# Designing a nanobody against a hemerythrin-like protein

An acidic helical surface is awkward to bind. Its carboxylates are comfortable in water, and a protein that covers them has to make up for the water it displaces. The site considered here, on a hemerythrin-like domain-containing protein from Sphingomonas, mixes several aspartates with arginines and nonpolar side chains.

Target sequence: MFSKRYSNSQRVGFARLVEDHVHIESSISNLLNDLKEEPASPHDISVQLDALAIVIRKHLREESDVIQHTRLEILPDPWRETWVEGEAALLQLKADWSDFLDHWIENRIADDMSGFSAAASSILARLSDRVKTETECFYKTALSTGSIEY

Starting nanobody: EVQLLESGGGEVQPGGSLRLSCAASGFTVSTAAMSWYRQAPGKQREWVSTIFSFGMIVYAESVKGRFTISRDNAKNTLYLQMSSLRAEDTAVYYCAKAKSGGGRSRNTEESYYWGQGTLVTVKP

Co-folded model of the target and the binder:
């Protein structure tokens, strides 16, 4: 009777996603701190932003793959509802992130540091909030299904 | 089938005003960052202003305080209200939307959907 447990491949997938979240949160925090009283140069900010963009793009692709292969019918109904309602918001966040990256190339950061700082603070807070929510959902689901005990 | 159609250009005296419109189809304007660019004869296309889906607005320094970008979500239309126009504002003005999957390395002609442009001429 193993119907409510995730496969070994799914457990590895969720664990990797949570590790990604830790790295993403740390990178977000570092970038936001660099925008405060003594901001880093536009070049240093651009390099950090490029690195963060690579990590987030890879994470979002991997997250989509895990979600598509997850058998949601064995999970509690509230978890399924949270996931479905969050999908539209995630799609809009992905689009907003892409638009943010397209606009804020290095010379535009240099030309308008205050505008960049406001935009970055807004989009990075939204990313952080999403990542925290997903981490909580993954852990709560794993605990309720007994997947962590393995 | 993203389509963008600019209108509202014309001739104007220095200090005058014009309002440009960009009718969009194939997507919802409020879900995307929308931009105005302009190109003067013999020059490269230059960024003017962007309004993001979440409402933030940014302007090129050369137009701050004189130009106002806005959108009407019910009409799916982007606007550029131009005032205090100067001779250096003479250009073809383009509405633009970034293509999906963008990164931070740009060839703007290949990375954006563009309208046909609308000519603004500020007489000397």
């Amino acid at each position: 009777m193993f119907s409510k447990r995730y496969s070994n491949s799914q457990r590895v997938g969720f664990a990797r996603l949570v590790e990604d979240h830790v790295h993403i949160e740390s990178s977000i925090s570092n970038l936001l701190n660099d925008l405060k009283e003594e901001p880093a140069s536009p070049h240093d900010i651009s390099v950090q932003l490029d690195a963060l963009a690579i990590v987030i793009r890879k994470h979002l692709r991997e997250e989509s793959d895990v979600i598509q292969h997850t058998r949601l019918e064995i999970l509690p109904d509230p978890w399924r509802e949270t996931w479905v309602e969050g999908e539209a918001a995630l799609l809009q966040l992905k689009a907003d992130w892409s638009d943010f990256l397209d606009h804020w190339i290095e010379n535009r950061i240099a030309d308008d540091m205050s505008g960049f700082s406001a935009a970055a603070s807004s989009i990075l807070a939204r990313l952080s909030d999403r990542v925290k929510t997903e981490t909580e959902c993954f852990y709560k689901t794993a605990l309720s299904t007994g997947s962590i005990e393995y | 089938e993203v389509q963008l159609l600019e209108s509202g250009g014309g001739e104007v005296q220095p200090g005058g005003s014009l309002r440009l419109s960009c009718a969009a189809s194939g997507f919802t304007v409020s879900t995307a960052a929308m931009s105005w660019y302009r190109q003067a004869p013999g020059k490269q296309r230059e960024w003017v202003s962007t309004i993001f889906s979440f409402g933030m607005i940014v302007y090129a320094e050369s137009v701050k305080g004189r130009f106002t970008i806005s959108r009407d979500n019910a009409k799916n239309t982007l606007y550029l209200q131009m005032s205090s126009l100067r001779a250096e504002d003479t250009a073809v003005y383009y509405c633009a939307k970034a293509k999906s999957g963008g990164g931070r390395s740009r060839n703007t002609e290949e990375s954006y959907y563009w309208g046909q442009g609308t000519l603004v001429t500020v007489k000397p």

Every structure and binding effect below is computed, not measured. Residues are numbered sequentially along each chain, without an antibody numbering scheme.

In the starting model, the binder's CDR1 loop meets target Gln92 and Asp99, while CDR2 reaches from target Asp96 to Ala119. CDR3 touches target Asp50 and Asp102, among others, and the framework rests against target His103 and Arg108.

1. The predicted effect of M56K on binding is strongly unfavorable. Met56 in CDR2 lies against target Ala118 and Ala119, and with lysine there the binder has no reliable pose. These alanines probably offer nothing to compensate for burying a charge.

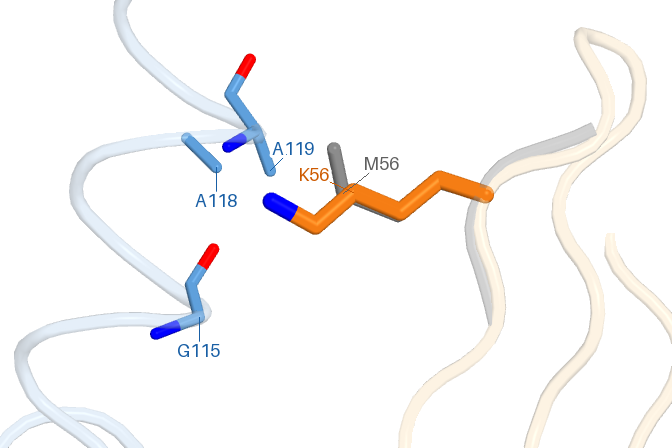
M56K overlaid on the earlier pose, with the old side chain gray, the new one orange, and target Gly115, Ala118 and Ala119 blue. The close-ups each come from a single predicted structure, whose polar contacts are dashed; the discussion ignores those that don't recur across predictions.

2. With G101T installed, the nanobody is predicted to be a superior binder. Gly101 in CDR3 only grazes target Ser98, whereas threonine hydrogen-bonds to target Asp102 through both backbone and side chain. The backbones of binder Gly102 and Arg104 also bond to that aspartate, and binder Ser100 bonds to target Asp99. This network apparently outweighs the losses, which include binder Arg106's salt bridge to target Asp102. G101T is carried forward.

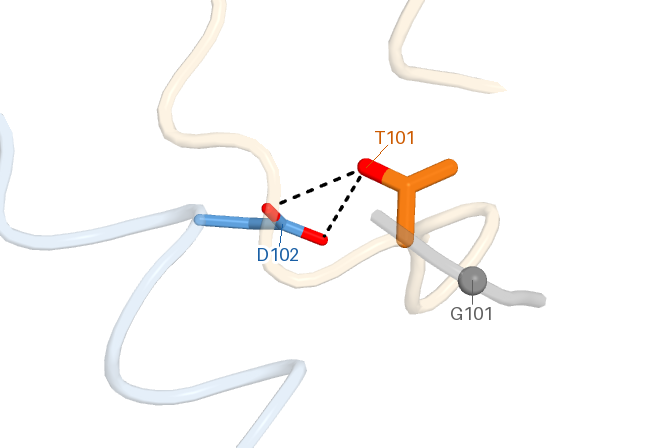
G101T beside target Asp102.

3. The S53Y mutant's computed affinity falls sharply. Ser53 in CDR2 hydrogen-bonds to target Gln92 and Asp96, while the tyrosine version cannot be placed with confidence. Tyrosine keeps a hydroxyl, but its ring probably holds that group too far out to make the same bonds.

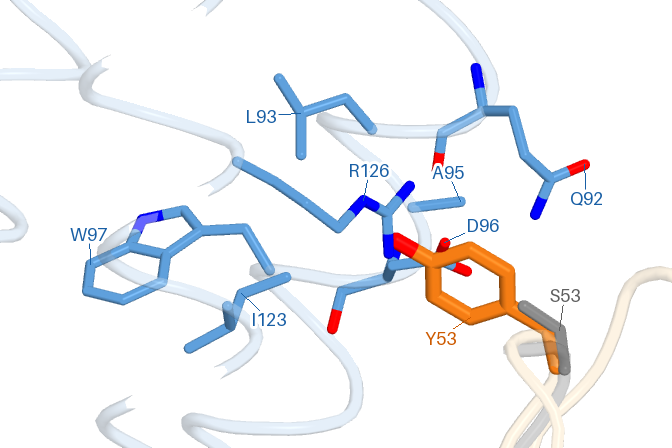
S53Y overlaid on the earlier pose, near target Gln92, Asp96 and Arg126.

4. If the binder is given F54K, it is expected to bind far worse. Phe54 in CDR2 rests against target Asp96, so lysine might seem to offer a salt bridge, yet no convincing complex emerges. The ring's broad packing surface may matter more than a complementary charge.

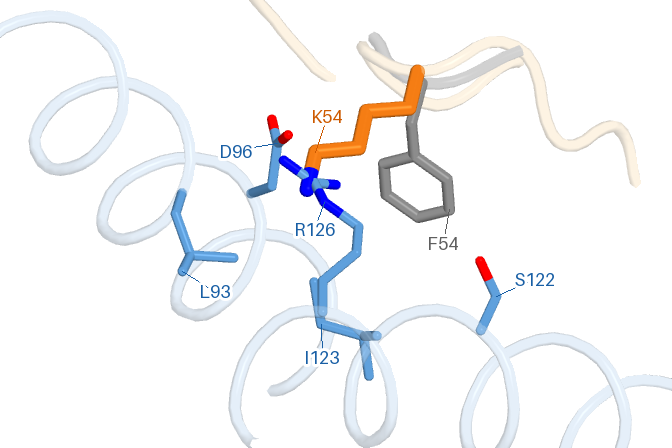
F54K overlaid on the earlier pose, near target Asp96, Ile123 and Arg126.

5. S53R and T101N come together, and the predicted verdict is a large loss. Binder Arg53 forms salt bridges with target Asp99 and Asp102, but in a different pose, without serine's bonds to target Gln92 and Asp96. Binder Asn101 lies against target Ile105 instead of bonding to Asp102. Neither mutation can be blamed alone, but new salt bridges clearly do not guarantee a better design.

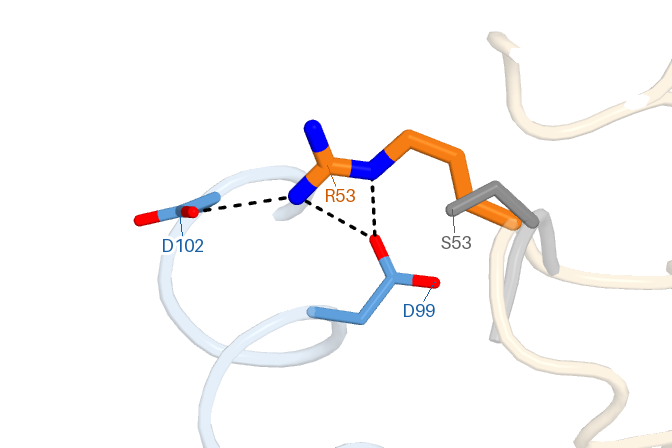
S53R with target Asp99 and Asp102, the old binder overlaid on the new pose.

6. Incorporating A98S and S100G is predicted to boost affinity. In CDR3, Ala98 hardly reaches target Asp99, whereas serine hydrogen-bonds to both Asp99 and Asp102. Binder position 100 trades its bond to target Asp99 for a backbone bond to Asp102. Elsewhere, binder Thr50 and Phe52 gain contacts with target His103 and Trp104 respectively, while binder Arg104 loses bonds to target Leu101 and Asp102. Both mutations are kept, their separate contributions unknown.

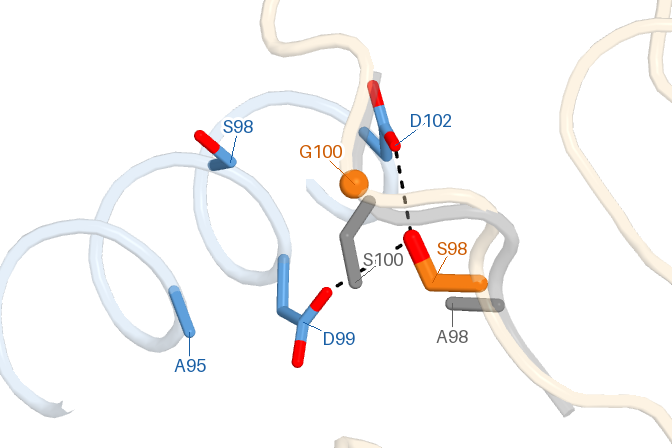
A98S and S100G with target Ala95, Ser98, Asp99 and Asp102.

7. The modelled effect of G102S on binding is unfavorable. The backbone of binder Gly102 hydrogen-bonds to target Arg57 and Asp102. Serine only brushes that aspartate, and binder Thr101 loses its backbone bond to it too. Glycine may permit a loop shape that other residues adopt less easily.

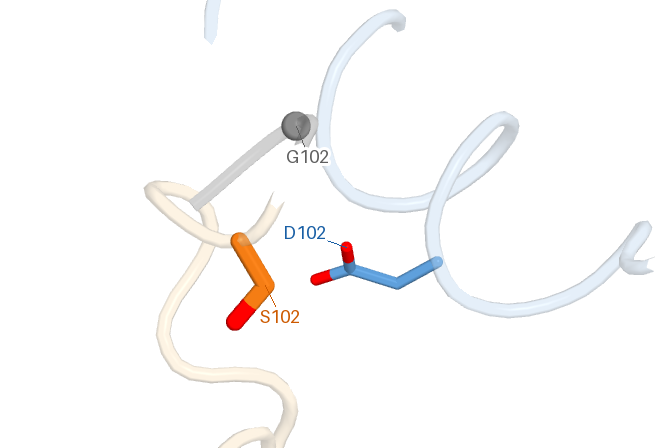
G102S with target Asp102, the old binder overlaid on the new pose.

8. With S53G and G100D installed, the nanobody is predicted to be a far inferior binder. In the best design so far, Ser53 bonds to target Asp96 and the Gly100 backbone to target Asp102. The mutant has no dependable pose. Losing the hydroxyl, adding a carboxylate among the target's aspartates, or both could be responsible.

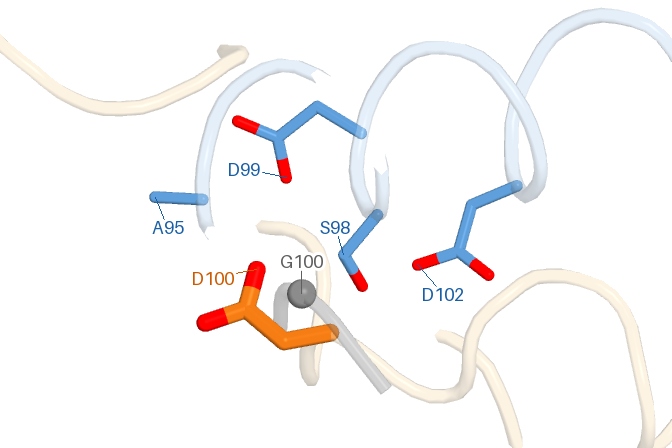
G100D with target Ala95, Ser98, Asp99 and Asp102.

9. The S53D mutant's predicted affinity drops steeply, and its position on the target becomes uncertain. Binder Ser53 can donate a hydrogen bond to target Asp96, whereas a charged aspartate side chain cannot and would probably repel it. Together with the tyrosine result, this suggests a need for a small, neutral donor.

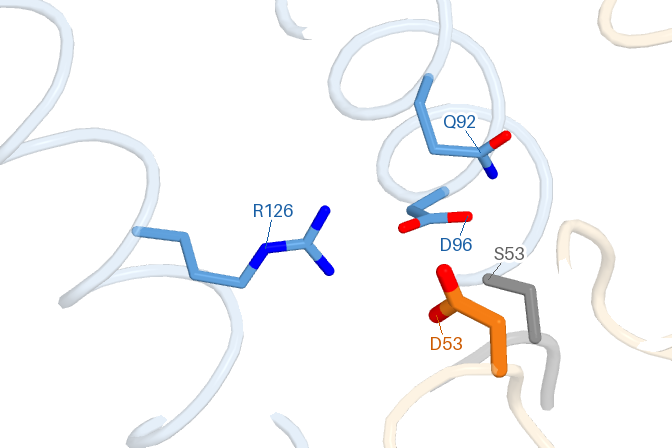
S53D with target Gln92, Asp96 and Arg126.

10. Given A33T and F54A, the nanobody is expected to bind worse. Thr33 in CDR1 still touches and hydrogen-bonds to target Asp99. Binder Ala54, however, gives up the ring's contact with target Asp96 and scarcely reaches Arg126. The contacts of binder Thr50 with target His103 and binder Phe52 with target Trp104 also disappear. The missing ring is a plausible cause, though this pair does not isolate it.

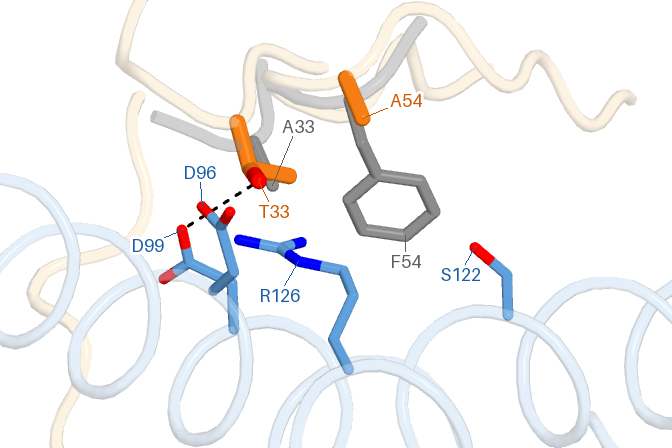
A33T and F54A with target Asp96, Asp99, Ser122 and Arg126.

11. For T101G, the computed verdict is a loss. Restoring glycine removes both of binder Thr101's hydrogen bonds to target Asp102, along with the neighboring bond from binder Gly100. Binder Thr50 and Phe52 again lose their respective contacts with target His103 and Trp104. Threonine seems to organize the interface beyond its own position.

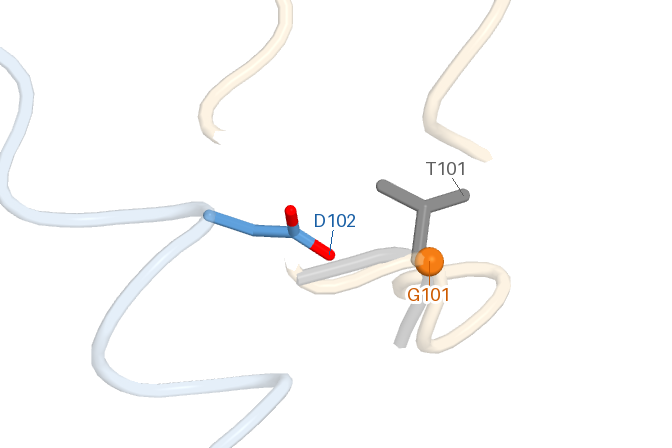
T101G beside target Asp102.

12. Incorporating N107D leaves predicted affinity about the same. Neither asparagine nor aspartate at this CDR3 position makes a lasting contact with the target, which may be why the extra charge is tolerated. The binder keeps Asn107.

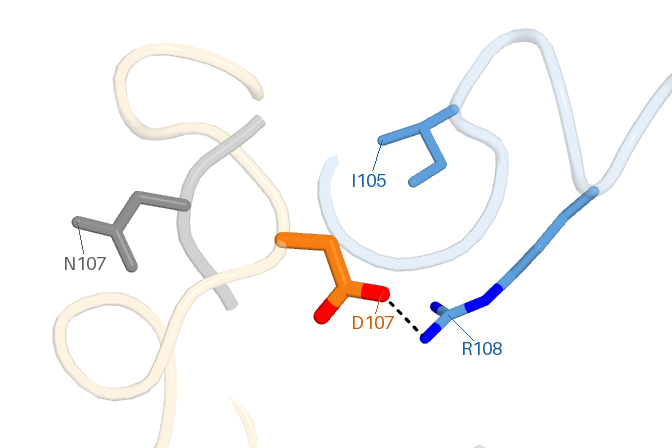
N107D with target Ile105 and Arg108.

13. The predicted effect of T31V on binding is essentially nil. Both residues at this CDR1 position lean on target Gln92 and hydrogen-bond to it through the backbone. Valine has nearly threonine's shape, so the hydroxyl appears dispensable. The mutation is not kept.

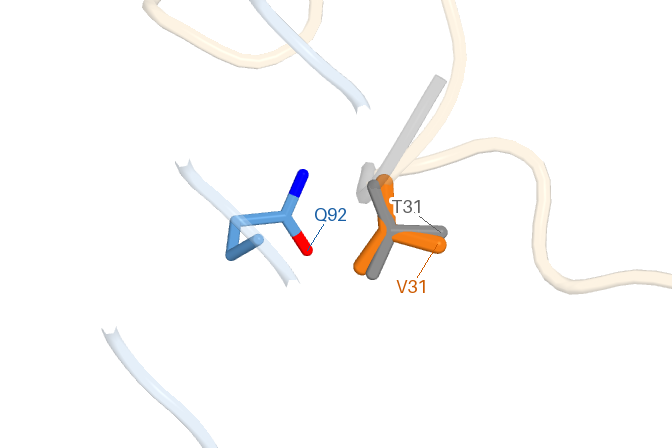
T31V beside target Gln92.

14. With M56V installed, the nanobody is modelled as a roughly equivalent binder. The shorter side chain keeps target Ala119 but loses Ala118, and binder Trp47 leaves target Arg108. In possible compensation, binder Phe54 reaches target Ser122 and Ile123, and binder Val58 meets target Gly115. The best design so far is unchanged.

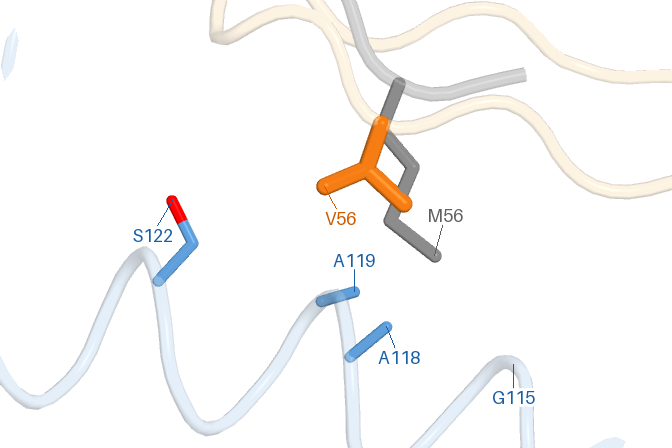
M56V with target Gly115, Ala118, Ala119 and Ser122.

15. The A33R mutant's computed affinity decreases greatly. Binder Ala33 sits against target Asp99 and bonds to it through the backbone, whereas the arginine version finds no trustworthy pose. Despite the attractive charge, such a close approach probably leaves no room for a long side chain.

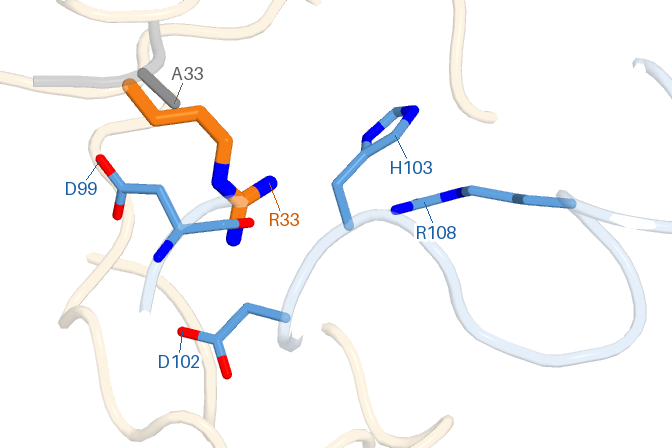
A33R with target Asp99, Asp102, His103 and Arg108.

16. If the binder receives M56Y and G102W, it is predicted to bind worse. Binder Tyr56 keeps the contacts with target Ala118 and Ala119 and adds a bond to the backbone of target Gly115. Binder Trp102 spreads over target Ile56, Leu60, Trp97 and their neighbors. Its backbone bonds to target Ser98 and Asp102, but no longer to Arg57. The richer contacts do not readily explain the result, although replacing binder Gly102 with serine is also unfavorable.

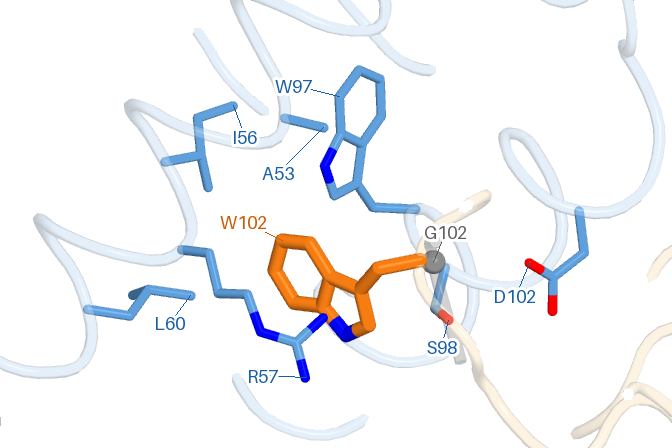
G102W with target Ile56, Arg57, Leu60, Trp97, Ser98 and Asp102.

17. For M56I, the predicted verdict is a gain. Isoleucine covers target Ala118 and Ala119 as methionine does, while binder Phe54 gains contacts with target Ala119 and Ser122. Binder Thr50 loses its bond to target His103. Isoleucine may combine valine's branching, which seems to help the nearby ring settle, with enough length to reach both alanines. M56I is kept.

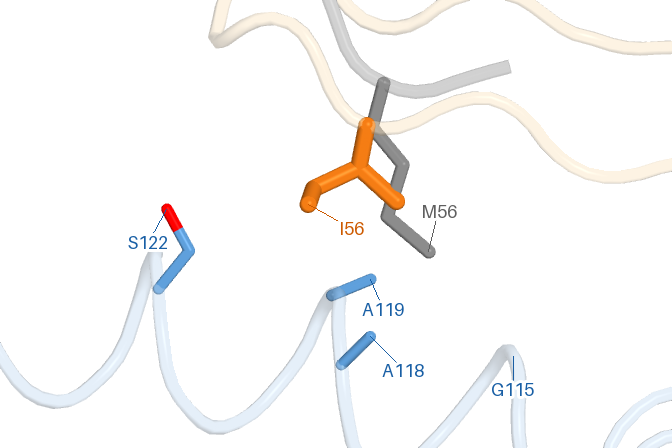
M56I with target Gly115, Ala118, Ala119 and Ser122.

The best design overall carries M56I, A98S, S100G and G101T. It is predicted to bind far better than the starting nanobody, with moderate confidence in the modelled interface.

Final sequence: EVQLLESGGGEVQPGGSLRLSCAASGFTVSTAAMSWYRQAPGKQREWVSTIFSFGIIVYAESVKGRFTISRDNAKNTLYLQMSSLRAEDTAVYYCAKSKGTGGRSRNTEESYYWGQGTLVTVKP

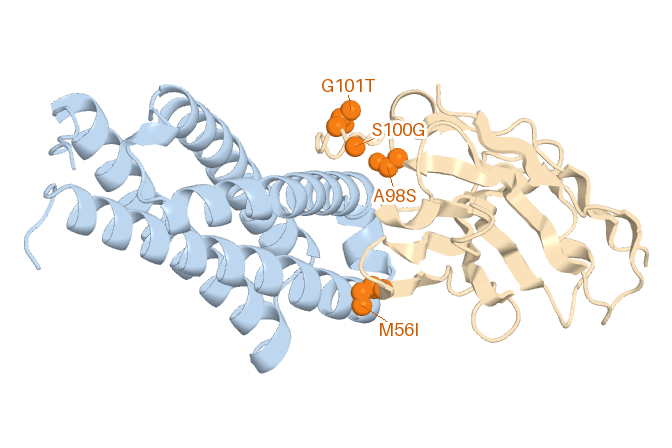
The final complex, with the target pale blue, the binder pale orange, and side chains that differ from the start as orange spheres.

The predictions favor meeting this target's central aspartates with small hydroxyl side chains and backbone groups. Binder Ser53 serves target Asp96, and binder Ala33 and Ser98 serve target Asp99. Binder Ser98, Thr101 and the backbone from Gly100 to Gly103 gather around target Asp102, with glycine preferred at binder position 102.

Beside this polar core, the models favor nonpolar packing: an aromatic ring at binder position 54, and a branched side chain at 56 long enough to cover target Ala118 and Ala119. Binder Tyr37, Trp47, Phe52, Val58 and Arg104 also make contacts, the last including a salt bridge to target Asp50, but their importance is untested. Binder positions 31 and 107 tolerate replacements of similar shape. The changes to avoid are bulk or charge at binder position 53, lysine at 54 or 56, and arginine at 33, however inviting a nearby aspartate looks.